Scientist: This site on an SRPBCC family protein from Amycolatopsis mixes greasy helix faces and a proline-leucine loop with charged side chains and exposed backbone. How does a binder cover the hydrophobic parts without leaving polar groups stranded?

The target sequence is: MTWDKTSTRTLAVDPAALWDVLADVENWPRWDPDVARVELHGPITAGSTGFLYPSGGFRGSVHAKIAKDFTFTAWRPGHEFTLRQPVPLGRMDLRLSVAAVPGGAELTQRVVLDTPLRAVMVRIIGADIVANFGRKCDALTRLATANAT

The starting 94-residue minibinder is: SAAFVRALARRAEEVYRRYARYLSPEERRWYRRFARSPLFRALAEDAYRRGGNSSYFFYTVEAIFYAEFPERGGRRRFFGEFFYDLDDEERRRR

Predicted starting complex, target first:
């Protein structure tokens, strides 16, 4: 049984500039309010790993103890990545995809919680990812616009 | 793996005994049932497979508790923090 949520928005930015912001993994805190720091364990490719340090608070502290390590299970430059974190009795996948569309770039965020404990993981991690999509889009637009100039 | 699971169960009981007075009768009854459940064992075995990560186990138990009793969230961070503190103390002695 899975929890699977997709959010999509068109951003008035160059798709390549948006991807460059997304691919700058160590600077994710500049646009993702749920991320305090990212530690990469080497160059980024499919299979690369690292640690994600969530922003503080109760849920962030629990998140850090449950799902700190991650793996990029997919990395397609210019297009998408999937970040996987092990969670109790299962996994969480976060996919961010960029597509060129008239007027800019379409950003798609898909989060999947595949675990018998999905309701619990939604309360700790998943709900914030979905709720913050709009804020992330606004910040990404600003950063991608700056990079294009 | 059986030795690790038994050690986690003893640790969890130890912390429960120290903090049960802060729990309602309903919460204590729920936890006792949970601690004897197949889910409890599955989580302990999952923690073993993840390198014997006791903090992973204890913070997961805390997350499950607060999902069951959401009115406690934020004010009852003790299970995860206390389990973690005990586990960290044990690591330092080793």
């Amino acid at each position: 049984m899975t929890w699977d949520k997709t959010s999509t928005r068109t951003l008035a930015v160059d798709p390549a500039a948006l991807w460059d912001v997304l691919a700058d993994v160590e600077n994710w805190p500049r646009w993702d309010p749920d991320v305090a720091r990212v530690e990469l364990h080497g160059p980024i490719t499919a299979g690369s790993t690292g640690f994600l340090y969530p922003s503080g608070g109760f849920r962030g502290s629990v998140h850090a103890k449950i799902a700190k390590d991650f793996t990029f299970t997919a990395w397609r430059p210019g297009h998408e990545f999937t970040l996987r974190q092990p969670v109790p009795l299962g996994r969480m996948d976060l996919r961010l995809s960029v597509a060129a569309v008239p007027g800019g770039a379409e950003l798609t965020q898909r989060v999947v919680l595949d675990t018998p404990l999905r309701a619990v993981m939604v309360r700790i991690i998943g709900a914030d990812i979905v709720a913050n999509f709009g804020r992330k889009c606004d910040a990404l637009t600003r950063l991608a616009t700056a990079n294009a100039t | 793996s059986a030795a690790f699971v038994r050690a986690l169960a003893r640790r969890a009981e130890e912390v429960y005994r120290r903090y049960a007075r802060y729990l309602s009768p309903e919460e204590r009854r729920w936890y006792r049932r949970f601690a004897r459940s197949p889910l409890f064992r599955a989580l302990a075995e999952d923690a073993y497979r993840r390198g014997g990560n006791s903090s992973y186990f204890f913070y997961t138990v805390e997350a499950i508790f607060y999902a069951e009793f959401p009115e406690r969230g934020g004010r009852r961070r003790f299970f995860g923090e206390f389990f973690y503190d005990l586990d960290d103390e044990e690591r330092r002695r080793r």

Colleague: Its third helix lies against the target's Pro86 to Leu89 stretch, while its fourth covers that stretch and the target's helical residues, including Phe58, Lys65 and Ile124. All structures and binding outcomes here are computed, and none has been measured. Each trial modifies the best design so far, the parent.

Scientist: True or false: relative to the starting design, Y56F+Y59G would favor binding.

Colleague: True, by prediction, and this becomes the parent. In the fourth helix, Phe56 loses tyrosine's hydrogen bond to the target's Val87 backbone but nestles against Ile66, Val87 and Pro88. Gly59 removes a ring that rested on the target's Val62 and Lys65, and binder Glu62 now reaches both, forming a salt bridge with the lysine. Less bulk may allow a closer fit, though neither mutation is isolated.

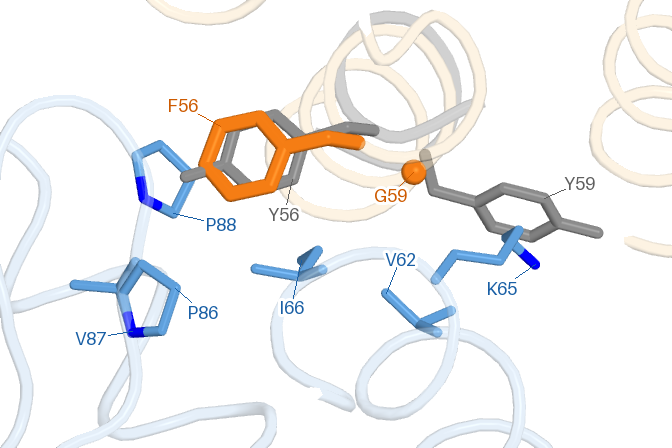
Y56F+Y59G beside target Val62, Lys65, Ile66 and Pro86 to Pro88, with old side chains gray, new ones orange and target residues blue. Throughout, dashed lines are the polar contacts of just the one model drawn; some don't hold up in repeat predictions, and the text doesn't count them.

Scientist: True or false: with E62V+G73L, the binder no longer binds as well as the parent.

Colleague: False; it is predicted to bind about as well, so the parent stays. The binder's new valine gives up the Lys65 salt bridge but still touches target Phe58, which Leu73 also reaches from a loop. Added hydrophobic contact may offset the lost charge pair.

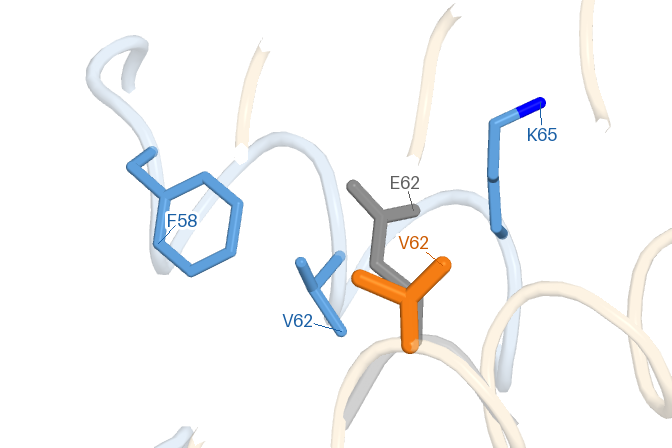
E62V near target Phe58, Val62 and Lys65.

Scientist: If we swap in L43W+R50Q+G59V, does the binder hold on any differently?

Colleague: Yes, its predicted hold is far weaker, with no reliable placement on the target. In the parent, Leu43 leans on target Leu89, Arg50 hydrogen-bonds to the target's Val87 and Gly90 backbone, and Gly59 faces a target helix. Crowding or lost hydrogen bonds could be responsible.

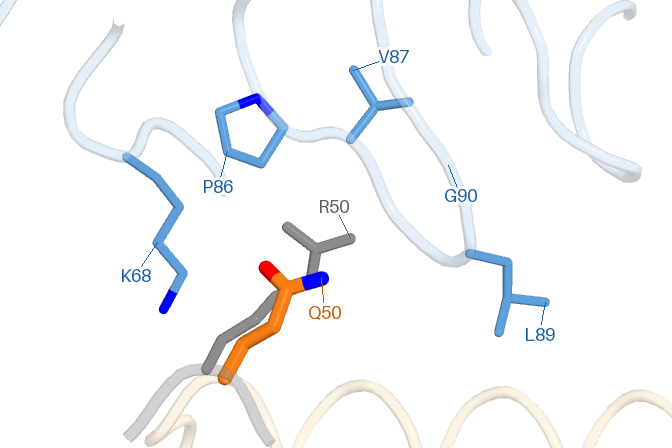
R50Q near target Lys68, Pro86, Val87, Leu89 and Gly90.

Scientist: True or false: D46M+R50W would favor binding.

Colleague: False; it is predicted to disfavor binding strongly, and the binding geometry becomes uncertain. The parent's Asp46 hydrogen-bonds to the target's Leu89 backbone, next to the backbone that Arg50 engages. Large hydrophobic replacements in the third helix probably leave this polar edge poorly partnered.

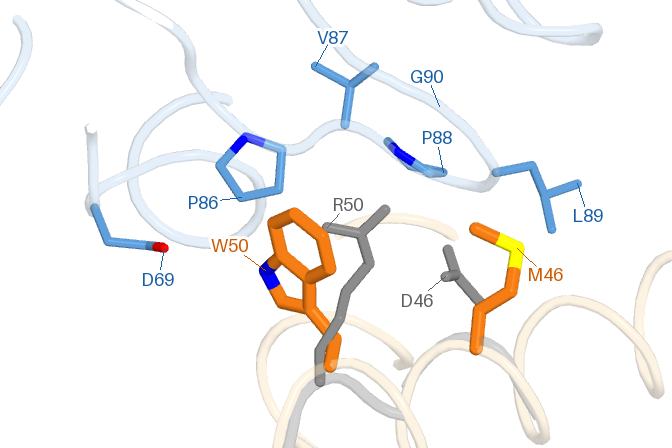
D46M+R50W laid onto the parent's pose, beside target Asp69 and Pro86 to Gly90.

Scientist: True or false: with R50K+G52K+T60S, the binder no longer binds as well.

Colleague: False; it is predicted to bind better and becomes the new parent. Lys50 loses arginine's backbone hydrogen bonds but stays against target Pro86. In the following loop, where glycine made no lasting contact, Lys52 touches Pro86 and forms a salt bridge with target Asp69. Ser60 keeps threonine's contact with target Pro88. Binder Ser55 also gains a hydrogen bond to the target's Lys65 backbone, and Phe56 reaches Pro86, while Ile64 leaves target Leu117. The new charge pair plausibly helps, but the mutations share the credit.

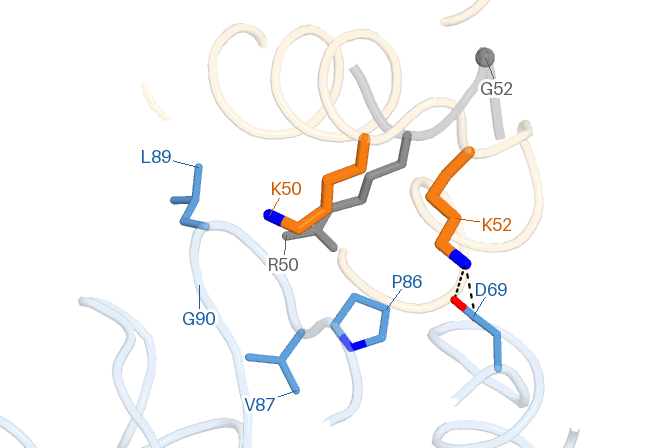
R50K+G52K beside target Asp69, Pro86, Val87, Leu89 and Gly90.

Scientist: Does R49K+A63G change the binder's hold?

Colleague: Yes, the modelled hold weakens. Arg49 only grazed target Leu89, and lysine makes no lasting contact. Gly63 removes the methyl group that sat against target Ile124, and Ser55 loses its hydrogen bond. Glycine may both leave a gap and loosen the fourth helix.

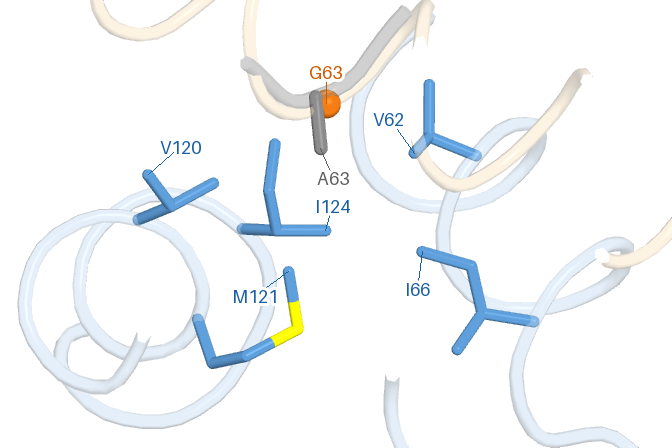
A63G facing target Val62, Ile66, Val120, Met121 and Ile124.

Scientist: True or false: D87E+D88E would favor binding.

Colleague: False; predicted binding is essentially unaffected, and the parent stays. These binder positions, at the start of the sixth helix, make no persistent target contact before or after, and both keep their negative charge.

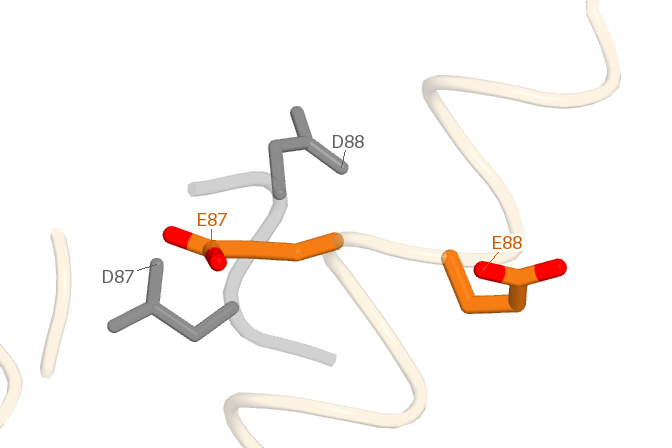
D87E+D88E, with no target residue close enough to be drawn.

Scientist: True or false: with A42S+E62K, the binder no longer binds as well.

Colleague: True, it is predicted to bind far less well, with no dependable docking position. Binder Ala42 only brushed target Leu89, but Glu62 paired with target Lys65. Putting a positive charge beside that lysine is the likelier problem, though the serine may contribute.

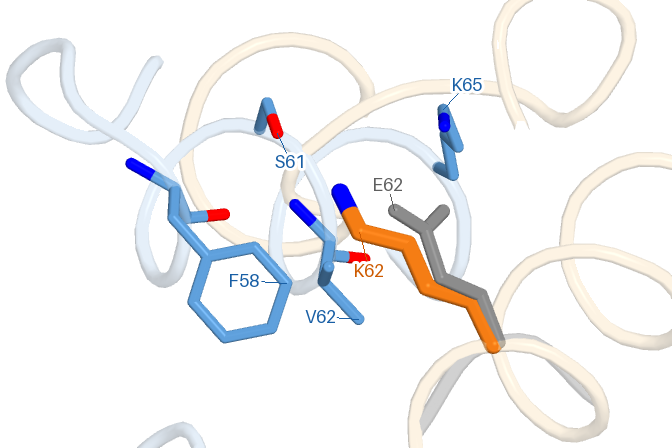
E62K laid onto the parent's pose, near target Phe58, Ser61, Val62 and Lys65.

Scientist: If we swap in F56M+G59K, is the hold any different?

Colleague: Yes, it is expected to be far weaker. Met56 keeps target Val87 and Pro88 but loses the ring's contacts with Ile66 and Pro86, along with a backbone hydrogen bond to Lys65. Binder Lys59 presses against target Lys65 and Ile66, adding bulk and like charge. The Lys52 salt bridge and Ser55 hydrogen bond also vanish, suggesting that the whole patch is disturbed.

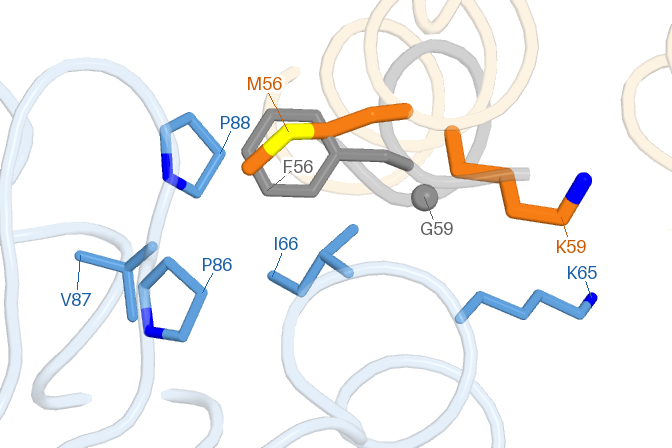
F56M+G59K beside target Lys65, Ile66 and Pro86 to Pro88.

Scientist: True or false: L39F+E62D would favor binding.

Colleague: False; it would disfavor binding in the prediction. In the third helix, Phe39 makes fuller contact with target Leu89 and Leu117 than leucine did. However, the shorter Asp62 loses the Lys65 salt bridge and only skims target Val62, and Ser55's hydrogen bond goes. Aspartate may carry the cost of a charge without reaching a partner.

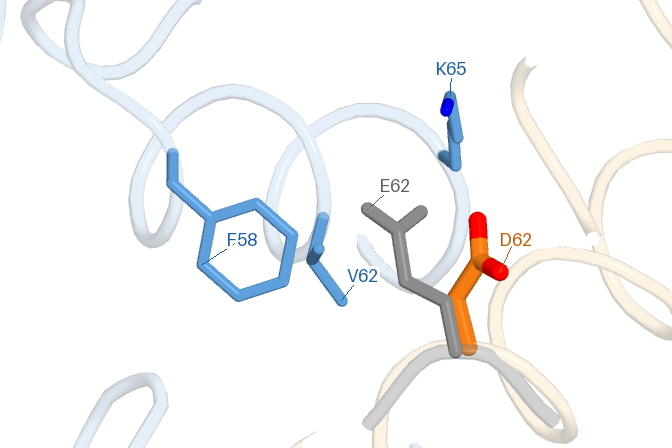
E62D near target Phe58, Val62 and Lys65.

Scientist: True or false: with E62V+Y84F, the binder no longer binds as well.

Colleague: False; modelled binding is about the same, and the parent is kept. The valine trades target Val62 and Lys65 for Phe58, while binder Asp87 takes over the salt bridge to Lys65, perhaps compensating. Neither ring at binder position 84 has a lasting target contact in this parent or its variant.

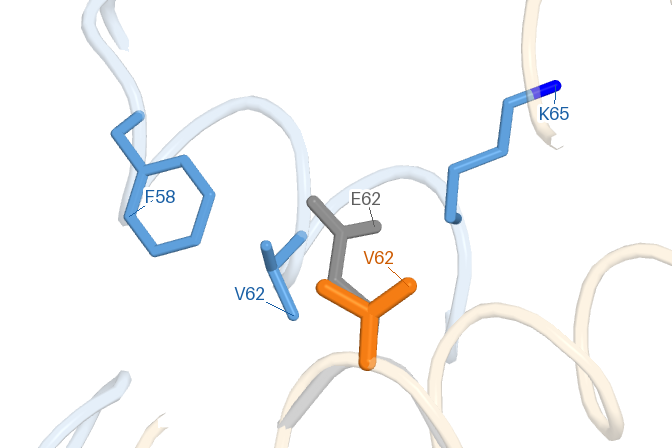
E62V with target Phe58, Val62 and Lys65.

Scientist: Does the A42L+A67V+E81Q variant hold on differently?

Colleague: Not really; the predicted hold is similar, so the parent stays. Leu42 still only brushes target Leu89, and binder position 81 remains out of contact. Val67 keeps alanine's contact with target Val120 and adds Arg123, so there seems to be room for modest growth here.

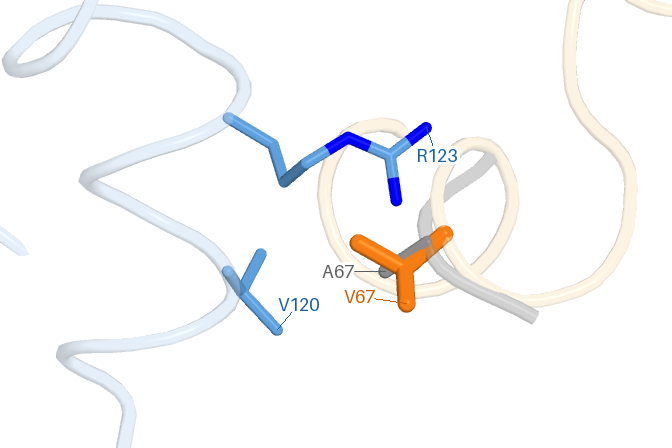
A67V beside target Val120 and Arg123.

Scientist: True or false: W30R+S55Q+Y66E would favor binding.

Colleague: False; it is computed to disfavor binding. Gln55 lies along target Lys65 without serine's hydrogen bond to its backbone. Glu66 replaces an aromatic partner for target Phe58 with a charge against Phe58 and Ile124, probably a poor match. Position 30, in the binder's second helix, stays clear of the target, so contacts cannot reveal its effect.

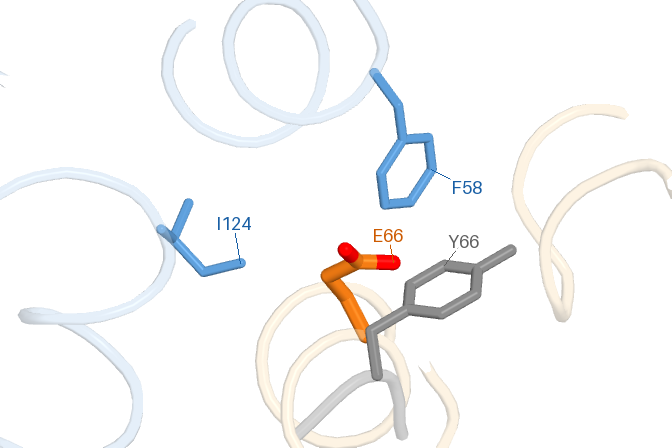
Y66E beside target Phe58 and Ile124.

Scientist: True or false: with S55E+G59Y+S60T, the binder no longer binds as well.

Colleague: True, it is predicted to bind less well. Glu55 exchanges the backbone hydrogen bond for a salt bridge with target Lys65, Tyr59 again covers target Val62 and Lys65, and Thr60 still touches target Pro88. Meanwhile, binder Phe56 loses Pro86 and Val87, and Glu62 loses target Val62. The larger side chains may prop the helix away from the surface.

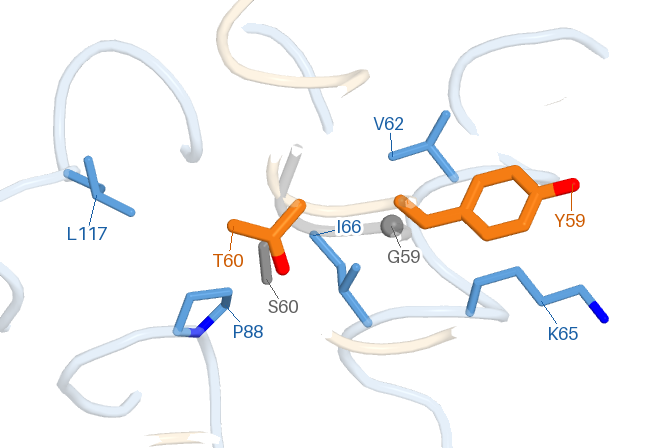
G59Y+S60T beside target Val62, Lys65, Ile66, Pro88 and Leu117.

Scientist: If we swap in A63V+A67W, does the hold change?

Colleague: Yes, the predicted hold drops sharply, and no convincing complex emerges. The parent's alanines sit against target Ile124 and Val120. Valine was tolerated at 67, but tryptophan is much larger, and branching at 63 could also crowd the target's helix.

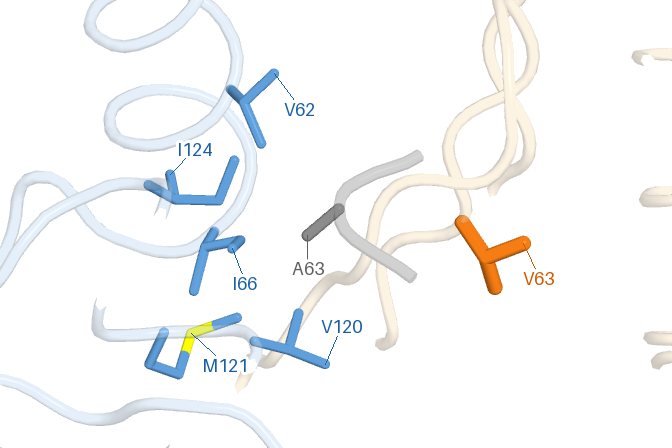
A63V laid onto the parent's pose, facing target Val62, Ile66, Val120, Met121 and Ile124.

Scientist: True or false: L39R+R76Y would favor binding.

Colleague: False; it strongly disfavors predicted binding. Arg39 puts a charge against target Leu117, which leucine only grazed, and Tyr76 reaches target Phe58 from a loop position previously out of contact. The binder shifts, losing the Lys52 salt bridge, the Ser55 hydrogen bond and Phe56's contact with Pro86. The new contacts apparently cannot repay those losses.

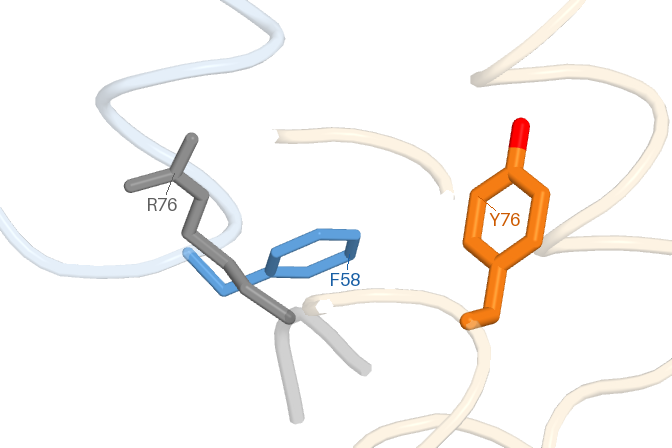
R76Y near target Phe58, with the old binder laid onto the new pose.

Scientist: True or false: with K52G+S60V, the binder no longer binds as well.

Colleague: True, it is expected to bind far less well. Gly52 gives up target Asp69 and Pro86. Val60 adds target Ile66 to its Pro88 contact, but Phe56 slips off Pro86 and Val87, and Ser55 loses its hydrogen bond. Earlier designs with Gly52 had threonine at 60, so the lost lysine and the greasier valine may both matter.

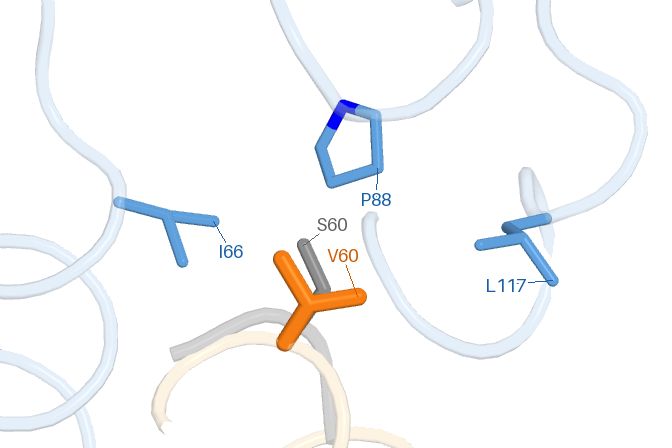
S60V beside target Ile66, Pro88 and Leu117.

Scientist: Does K50Q+F56Y+G73E alter the hold?

Colleague: Yes, the modelled hold is weaker. Gln50 only skims target Pro86, and Glu73 makes no lasting contact where glycine grazed Phe58. Tyr56 keeps target Ile66 and Pro88 but loses Pro86 and Val87, and neither it nor Ser55 hydrogen-bonds to the Lys65 backbone. The added hydroxyl may hinder the ring's seating.

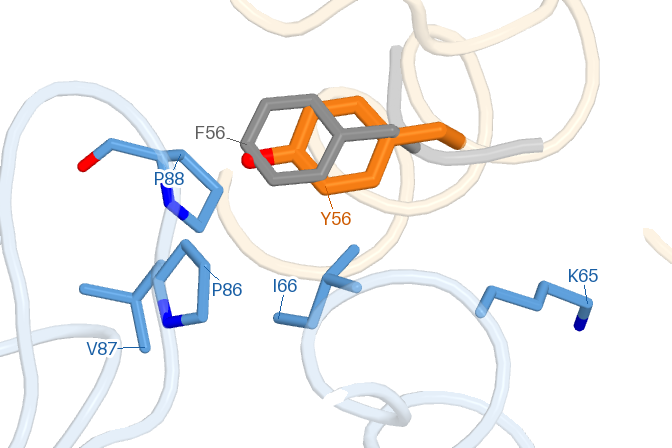
F56Y beside target Lys65, Ile66 and Pro86 to Pro88.

Scientist: Which design comes out best overall?

Colleague: The one carrying R50K+G52K+Y56F+Y59G+T60S. It is predicted to bind far better than the start, with a confidently modelled interface.

Its sequence is: SAAFVRALARRAEEVYRRYARYLSPEERRWYRRFARSPLFRALAEDAYRKGKNSSFFFGSVEAIFYAEFPERGGRRRFFGEFFYDLDDEERRRR

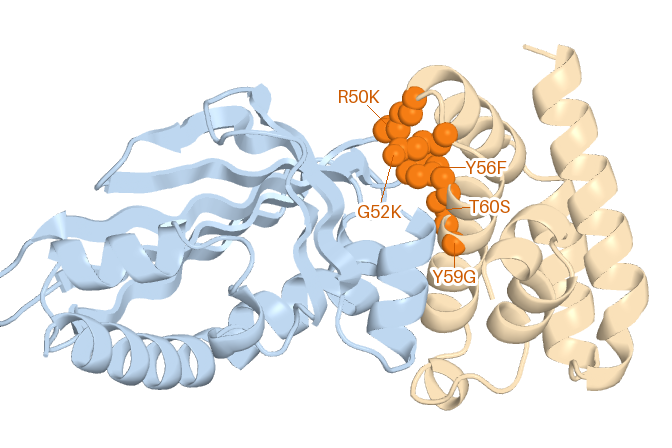
The whole final complex, with the target pale blue, the binder pale orange and side chains that differ from the start as orange spheres.

Scientist: So what does this target want from a binder?

Colleague: The predictions favor a phenylalanine at binder position 56, seated among target Ile66, Pro86, Val87 and Pro88, with small neighbors: Ser55, Gly59 and Ser60. Around that core, they favor Lys50 and Lys52 against target Pro86, with Lys52 paired to Asp69, and Leu43 and Asp46 meeting the side chain and backbone of target Leu89.

Further along the binder's fourth helix, they favor Ala63 against target Ile124, Ile64 and a small hydrophobic residue at 67 against Val120, and Tyr66 against Phe58. Binder position 62 suits glutamate for target Lys65, or valine for Phe58.

They disfavor bulk at 59, positive charge facing Lys65, charges against hydrophobic patches, and changes that unseat Phe56 or break Ser55's hydrogen bond, even when new contacts appear elsewhere. Because the mutations come in groups, each single-position preference remains an inference.